# Substitutions in a minibinder against a DUF1579 domain-containing protein

The target was a DUF1579 domain-containing protein, with this sequence: MRRLAVIAAVMSLCSAVVGAQKQEMPKPGPEHQRLGAFVGNWTFDGQMKPGPMGPGGKVTGEDRIEWTPGNFFIQRSFEGKSPMGEVKGIEIYAYDAAKKVYTFNSFDSIGMMGSGTMAVEGNTWTATGTSTMGATVWRDRCKLEFGTGGSTLMVKCEMSTDGKEWAPTFEGTATKK

The starting binder was: SEFDRLLAEATERVEELDLPEEKREAFKRFLEMIRDDIDRYNAVAGSGIDPELEEKLRPLVEFQLQFLFNFLANQ

Predicted starting complex, target first:
């Protein structure tokens, strides 16, 4: 779950017509470039809330976020530590130009997969999605807010097994190294 | 019940693992939370008394147990 607290990314509508000119190689557009706000090495410190995913407690972790080859998308490599143990994983953040929406997909060391969409307004990003673990399915949502200067990111996440009632899962701050 | 059996199995595995004390206590706290939710489920399961609560608790307990077993498998 804490890996879902680091779900990130953006939705922005910009003109993408530059890539439609003749035969130049396609280049990342403004929407792809906006993902760059996340690039870097981060540490996080926060709290897991008591709930469906455990008893709660202190959570720490590290993220390495880099551009994928070609600089269209970003990849997050993460490690998180909680009282019940460690989770490691990867997450890819993309911009779907045809649908004009940001997406995320994640995979981790305890067999969880996540996917969904993201939107951005100002310095605030919201992510919503679905996670699976074996046959078990649940929903997640997170709010991520950049602080002044872009070197801090406040994260609050919730989960739901029925889509009606939402339980807090994680609240914390990531700080760029 | 099936949930009772699964929780007993998870409890036994936590007891068998050589865990640091802080991690052991975290698993024990989670087991207690799941015990409480299973007890609530058992109070209404198959009785017809509160089918809405039964349908809410079943997926919650299923999720908690699956999550716990996945973490235990990673030990």
């Amino acid at each position: 779950m804490r890996r879902l607290a680091v779900i990130a990314a953006v939705m922005s509508l910009c003109s993408a017509v530059v890539g439609a000119q003749k035969q130049e190689m396609p280049k990342p557009g403004p929407e792809h470039q906006r993902l760059g706000a996340f690039v870097g090495n981060w540490t996080f410190d926060g709290q897991m809330k008591p709930g469906p995913m455990g008893p709660g407690g202190k959570v720490t972790g590290e993220d390495r976020i880099e551009w994928t080859p070609g600089n269209f998308f970003i990849q997050r490599s993460f490690e998180g530590k909680s009282p019940m143990g460690e989770v490691k994983g990867i997450e890819i953040y993309a911009y779907d130009a045809a649908k004009k929406v940001y997406t995320f997909n994640s995979f981790d060391s305890i067999g969880m997969m996540g996917s969904g969409t993201m939107a951005v307004e100002g310095n605030t990003w919201t992510a919503t999605g679905t996670s699976t673990m074996g046959a078990t399915v649940w929903r997640d949502r997170c709010k991520l807010e950049f602080g002044t200067g872009g070197s801090t990111l406040m994260v609050k996440c919730e989960m739901s097994t029925d889509g009606k009632e939402w339980a807090p899962t994680f609240e914390g701050t990531a700080t760029k190294k | 019940s099936e949930f009772d059996r699964l929780l007993a199995e998870a409890t036994e595995r936590v007891e068998e693992l050589d865990l640091p004390e802080e991690k052991r206590e975290a698993f024990k706290r989670f087991l207690e939370m799941i015990r409480d939710d299973i007890d609530r489920y058992n109070a209404v399961a198959g009785s017809g008394i509160d089918p809405e609560l039964e349908e809410k608790l079943r997926p919650l307990v299923e999720f908690q147990l699956q999550f716990l077993f996945n973490f235990l498998a990673n030990q």

Every structure and binding call here came from computational prediction, and none was measured.

## 1. P59I

Looking at P59I, the predicted binding verdict was neutral. Pro59, in the binder's third helix, had no consistent contact with the target, whereas isoleucine reached target Thr161. That small addition of nonpolar contact apparently counted for little, and the starting sequence remained the working design.

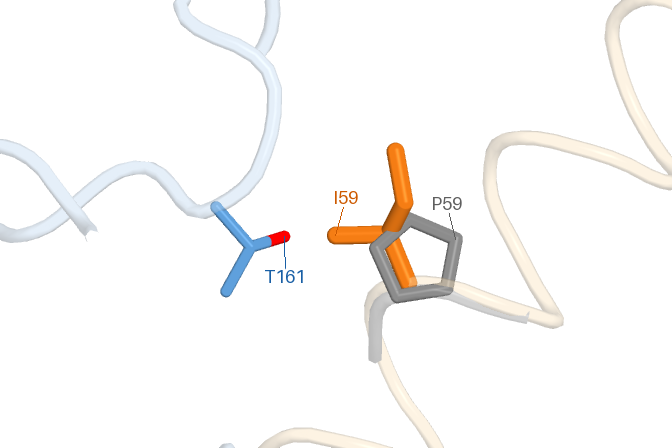
P59I beside target Thr161, with the old side chain in gray, the new one in orange and the target in blue. Throughout, dashed lines are the polar contacts of just the one model drawn; the description keeps to bonds found in a majority of the models.

## 2. K23Q

K23Q in the binder was predicted to be on par with the working design. Lys23, in the second helix, rested against target Met84. Glutamine kept that contact and added a hydrogen bond to the Met84 backbone. Such a bond may only repay the cost of taking both partners away from water. Lys23 stayed.

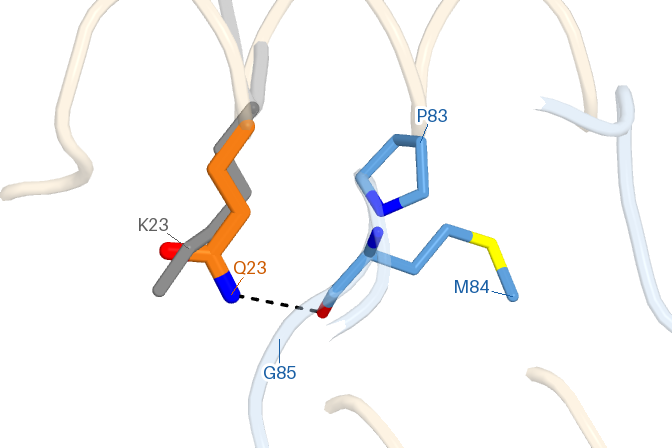
K23Q with target Pro83, Met84 and Gly85.

## 3. Q64W

After Q64W, the binder was expected to hold the target far more loosely than the working design did. Gln64 in the third helix had lain against target Pro52. With tryptophan, the complex could not be modelled reliably, so there were no new contacts to interpret. The large ring may simply not have fitted, and it was dropped.

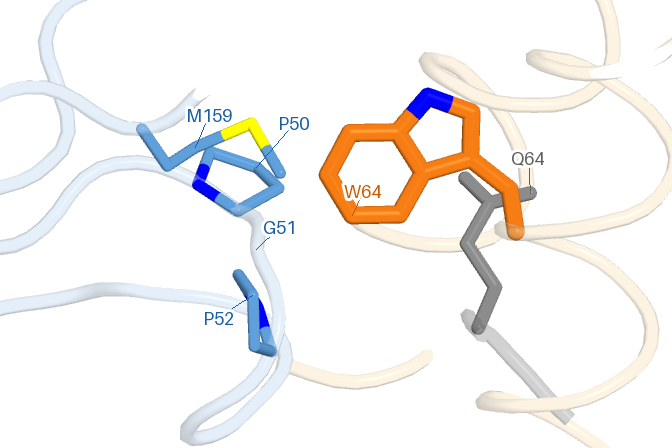
Q64W with target Pro50, Gly51, Pro52 and Met159.

## 4. R29I

Next to the working design, the R29I variant was predicted to bind equally well. Both arginine and isoleucine at this second-helix position leaned on target Pro55, suggesting that the contact needed no positive charge. Binder Ala26 lost touch with target Met84, with no evident net cost. The substitution was not kept.

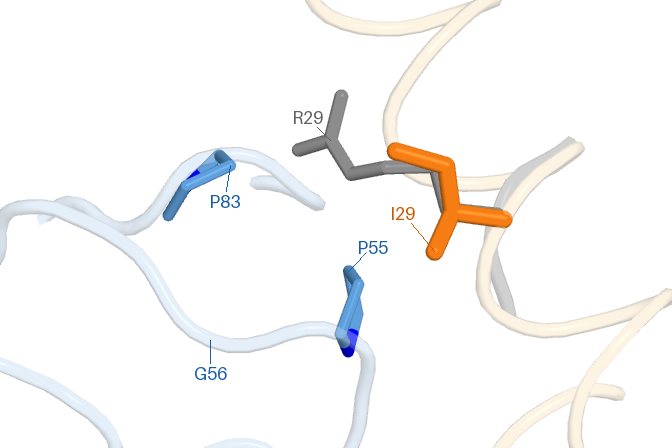
R29I with target Pro55, Gly56 and Pro83.

## 5. M33N and N74Q

With M33N and N74Q installed, the model indicated an inferior binder. Met33 in the second helix had covered target Pro50, Gly51, Gly54 and Pro55, while the shorter, polar asparagine only grazed the last two. In the third helix, Gln74 scarcely reached target Ile110, where Asn74 had sat closely. Either loss could have been responsible, and neither substitution was carried forward.

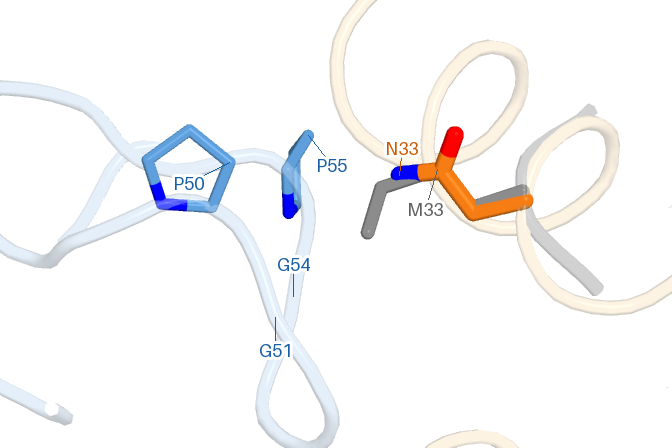
M33N with target Pro50, Gly51, Gly54 and Pro55.

## 6. F30N

F30N on the binder left predicted binding flat against the working design. Phe30 in the second helix had spanned target Pro52 through Pro55, as well as Met84. Asparagine retained only Pro55 and Met84. The contacts did not explain why so much could be given up, a reminder that a well-connected residue can still be replaceable. Phe30 stayed.

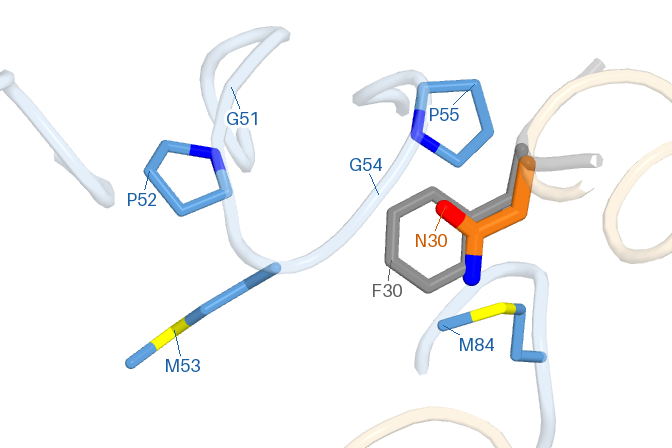
F30N with target Gly51 through Pro55 and Met84.

## 7. N74H

For N74H, the computed binding verdict was favorable. Near the end of the binder's third helix, histidine sat against target Ile110 just as asparagine had. Its flat ring may have covered that branched hydrocarbon better than a small amide could, although no new contact appeared to confirm this. The variant became the working design.

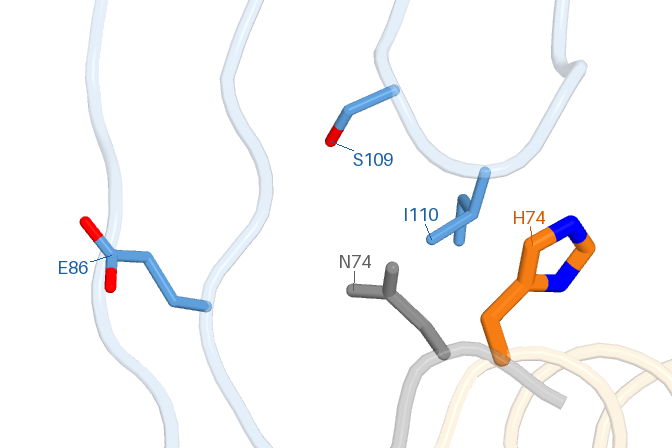
N74H with target Glu86, Ser109 and Ile110.

## 8. F30W and M33I

F30W and M33I in the binder gave predicted binding on par with the working design. Trp30 kept most of the phenylalanine's partners but lost target Pro52, while Ile33 met target Pro50 and Pro55 without the neighbouring glycines.

Elsewhere, binder Glu22 reached target Pro83, and binder Asn70 hydrogen-bonded to the backbone of target Met133. Binder Phe67 traded target Met84 and Met112 for Trp138, and binder Arg29 left target Pro55. The gains and losses seemed to cancel, and the pair was not kept.

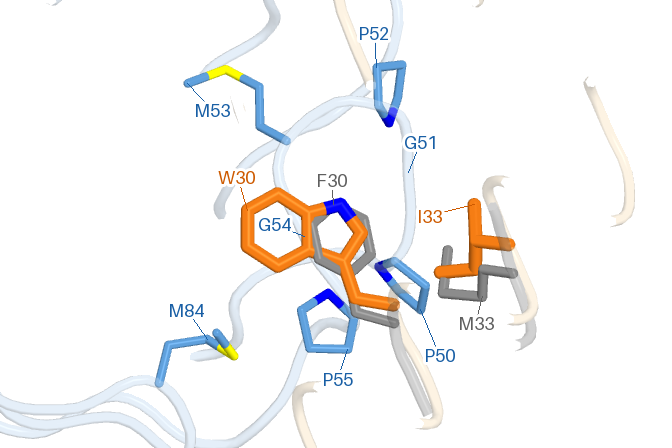
F30W and M33I with target Pro50 through Pro55 and Met84.

## 9. K23Q

After K23Q, this time alongside His74, the binder was modelled as holding on about as tightly as the working design. Glutamine again preserved the contact with target Met84 and hydrogen-bonded to its backbone. The extra bond had now brought no clear benefit in either background, so Lys23 remained.

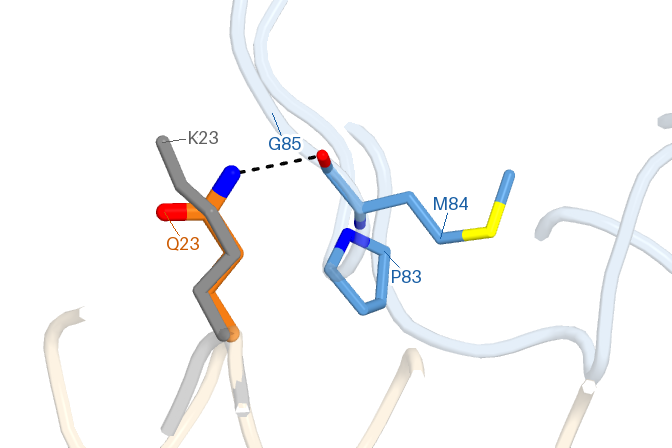
K23Q in the His74 binder, with target Pro83, Met84 and Gly85.

## 10. F63W and N70S

Compared with the working design, the variant carrying F63W and N70S was predicted to bind far worse. In the third helix, Phe63 had nestled among target Pro52, Met53, Thr136, Trp138, Met159 and Thr161. Binder Asn70 had touched target Met133 and hydrogen-bonded to the backbone of target Ile110.

No trustworthy arrangement of the new complex emerged. Tryptophan might have overfilled the pocket, serine might have been too short for the hydrogen bond, or both. The pair was discarded.

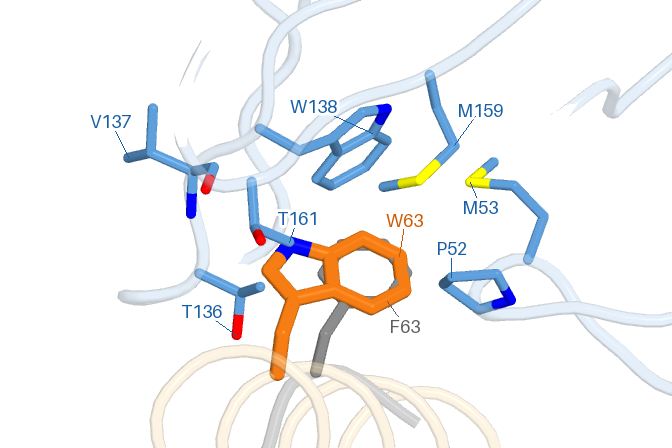
F63W with target Pro52, Met53, Thr136, Val137, Trp138, Met159 and Thr161.

## 11. R29E

With R29E installed, the binder was expected to prove inferior. Arg29 had rested on target Pro55, but glutamate made no lasting contact with the target. Binder Phe67 also lost target Met84, and binder Phe71 lost target Val87. These losses on another helix suggested that the fit had shifted more widely. The working design was unchanged.

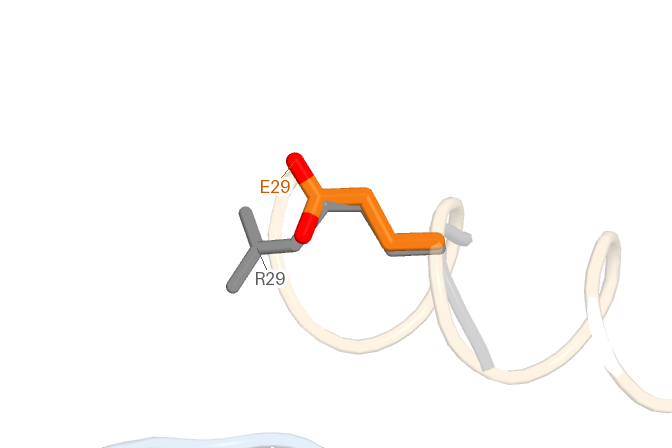
R29E, with the old binder laid onto the new pose and no target residue near enough to draw.

## 12. R29E and F71M

R29E and F71M on the binder sent predicted binding up relative to the working design. This time Glu29 stayed against target Pro55. In the third helix, Phe71 had touched target Met84, Val87 and Ile110, and methionine exchanged Val87 for Gly85. Binder Pro59 also reached target Thr161, and binder Gln75 hydrogen-bonded to the backbone of target Met84.

Only F71M separated this variant from the previous one, so it accounted for the gain when Glu29 was present. A flexible nonpolar chain may have let the helix settle better than a rigid ring did. Both substitutions joined His74 in the working design.

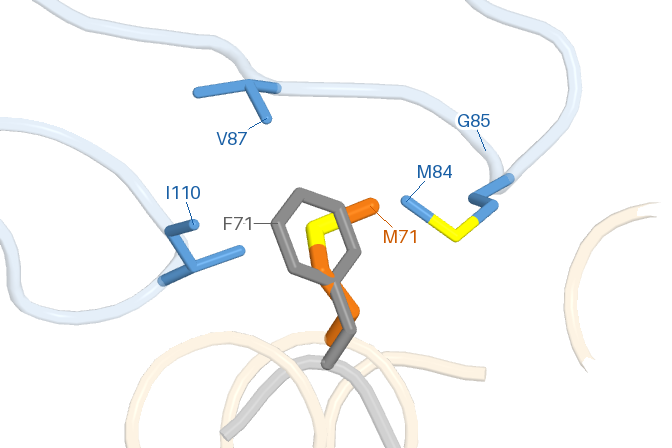
F71M with target Met84, Gly85, Val87 and Ile110.

## 13. F27W and F63N

Looking at F27W with F63N, the predicted verdict was strongly unfavorable. In the second helix, Trp27 kept the phenylalanine's contact with target Met84 and added a hydrogen bond to its backbone. Binder Asn63, however, only skimmed the pocket that Phe63 had filled. Binder Lys56 lost its packing against target Glu165, and binder Gln75 lost its hydrogen bond.

Leaving a largely hydrophobic pocket underfilled seemed the likelier cause, though neither substitution was tested alone. Both were dropped.

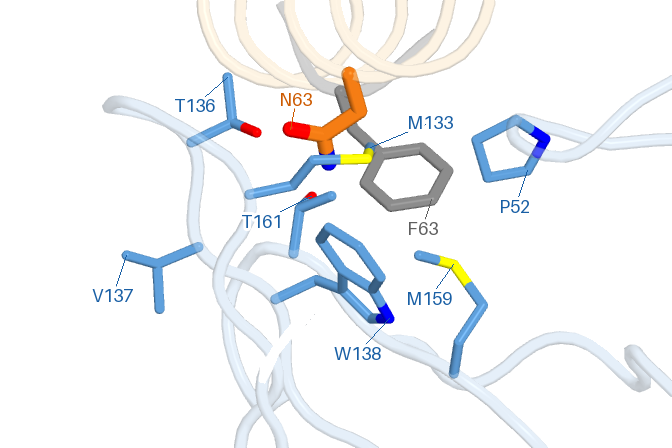
F63N with target Pro52, Met133, Thr136, Val137, Trp138, Met159 and Thr161.

## 14. K23G and Q64V

K23G and Q64V together gave what was predicted to be a much poorer binder than the working design. Binder Gly23 gave up target Met84 and merely brushed Pro83, while binder Val64 still met target Pro52. Binder Lys56 and Pro59 no longer lay snugly against target Glu165 and Thr161, respectively.

Glycine and valine both favor helices less than the residues they replaced, so either could have unsettled the interface. Neither was kept.

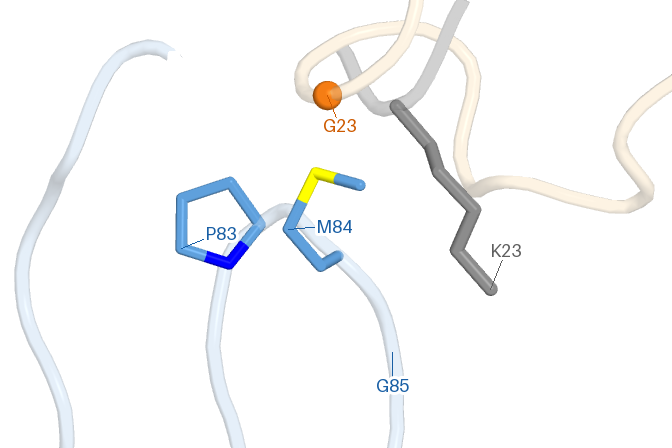
K23G with target Pro83, Met84 and Gly85.

## 15. M71Y

After M71Y, the binder's modelled hold was far looser than that of the working design. Tyrosine kept target Met84 but lost Gly85 and Ile110. Binder Phe67 gained target Trp138, yet binder Lys23, Ala26 and Glu29 came away from target Met84, Pro83 and Pro55, respectively. A rigid ring with a polar tip may have fitted poorly enough to displace the second helix. Met71 stayed.

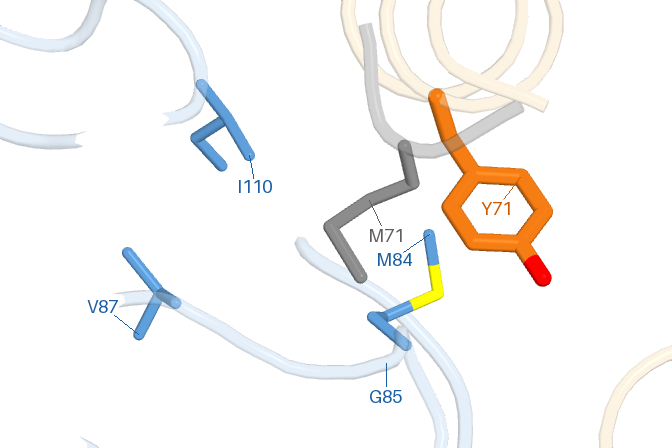
M71Y with target Met84, Gly85, Val87 and Ile110.

## 16. H74N

Next to the working design, the H74N variant was computed to bind equally well. The restored asparagine kept the contact with target Ile110 and now hydrogen-bonded to the backbone of target Glu86. That bond may have compensated for the missing ring, which would mean that histidine's earlier advantage depended on the surrounding sequence. His74 was retained.

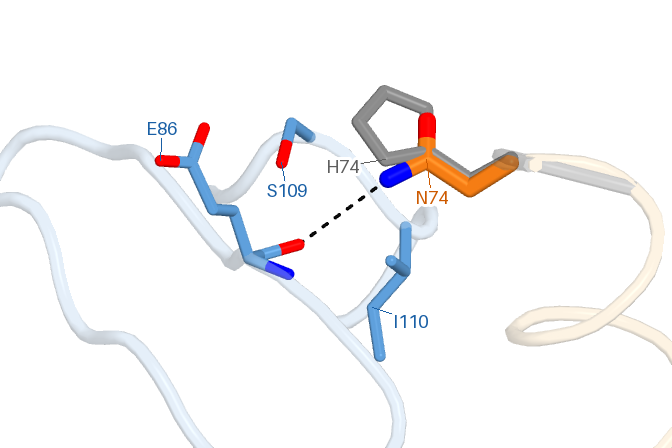
H74N with target Glu86, Ser109 and Ile110.

## 17. F27A

With F27A installed, the prediction was an equivalent binder. Alanine hardly reached target Met84, where the ring had rested, and binder Gln75 lost its hydrogen bond there. Meanwhile, binder Glu22, Lys23 and Phe63 picked up target Pro83, Gly85 and Met133, respectively, perhaps offsetting the loss. The substitution was not carried forward.

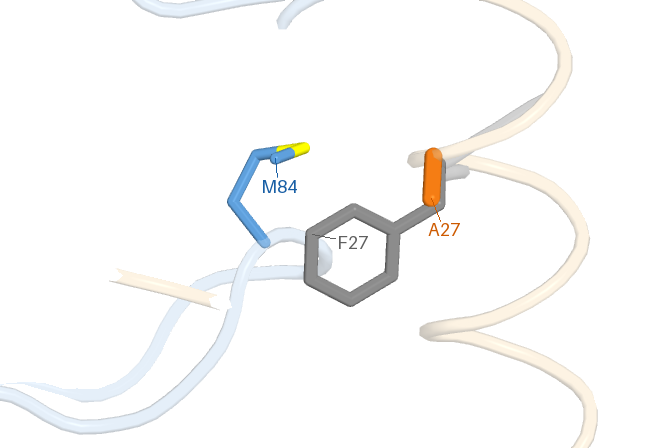
F27A with target Met84.

## The final design and what the target wanted

The best design overall was variant 12, carrying R29E, F71M and N74H. It was predicted to bind far better than the starting design, and its interface was modelled with confidence.

Its sequence was: SEFDRLLAEATERVEELDLPEEKREAFKEFLEMIRDDIDRYNAVAGSGIDPELEEKLRPLVEFQLQFLFNMLAHQ

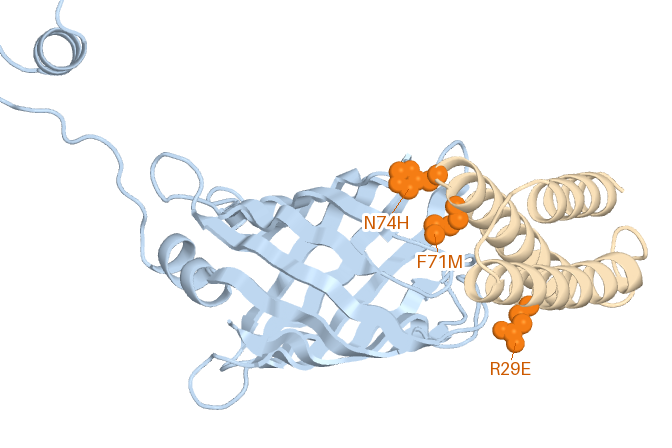
The final complex, with the target in pale blue, the binder in pale orange and the side chains changed by R29E, F71M and N74H as orange spheres.

The predictions favored a largely nonpolar face on the binder's third helix, matched to a target surface rich in methionine and proline. Binder Phe63 filled the pocket around target Met53, Trp138 and Met159, and flexible methionine at binder position 71 suited target Met84, Gly85 and Ile110 better than either aromatic residue tried. Between them, binder Phe67, which was never varied, covered more hydrophobic surface, and binder Asn70 supplied a backbone hydrogen bond. Histidine at binder position 74 helped at first, although asparagine later matched it.

The binder's second helix was more forgiving. Predicted binding held up with glutamine at 23, alanine at 27, isoleucine at 29 or asparagine at 30, each tried separately, and an added contact or hydrogen bond was no guarantee of a gain.

The predictions argued most directly against tryptophan at binder position 64 and tyrosine at 71, and against glutamate at 29 while Phe71 remained. They also suggested keeping Phe63, Asn70 and the long nonpolar Met33, and avoiding glycine at 23 and valine at 64, though that evidence came only from paired substitutions.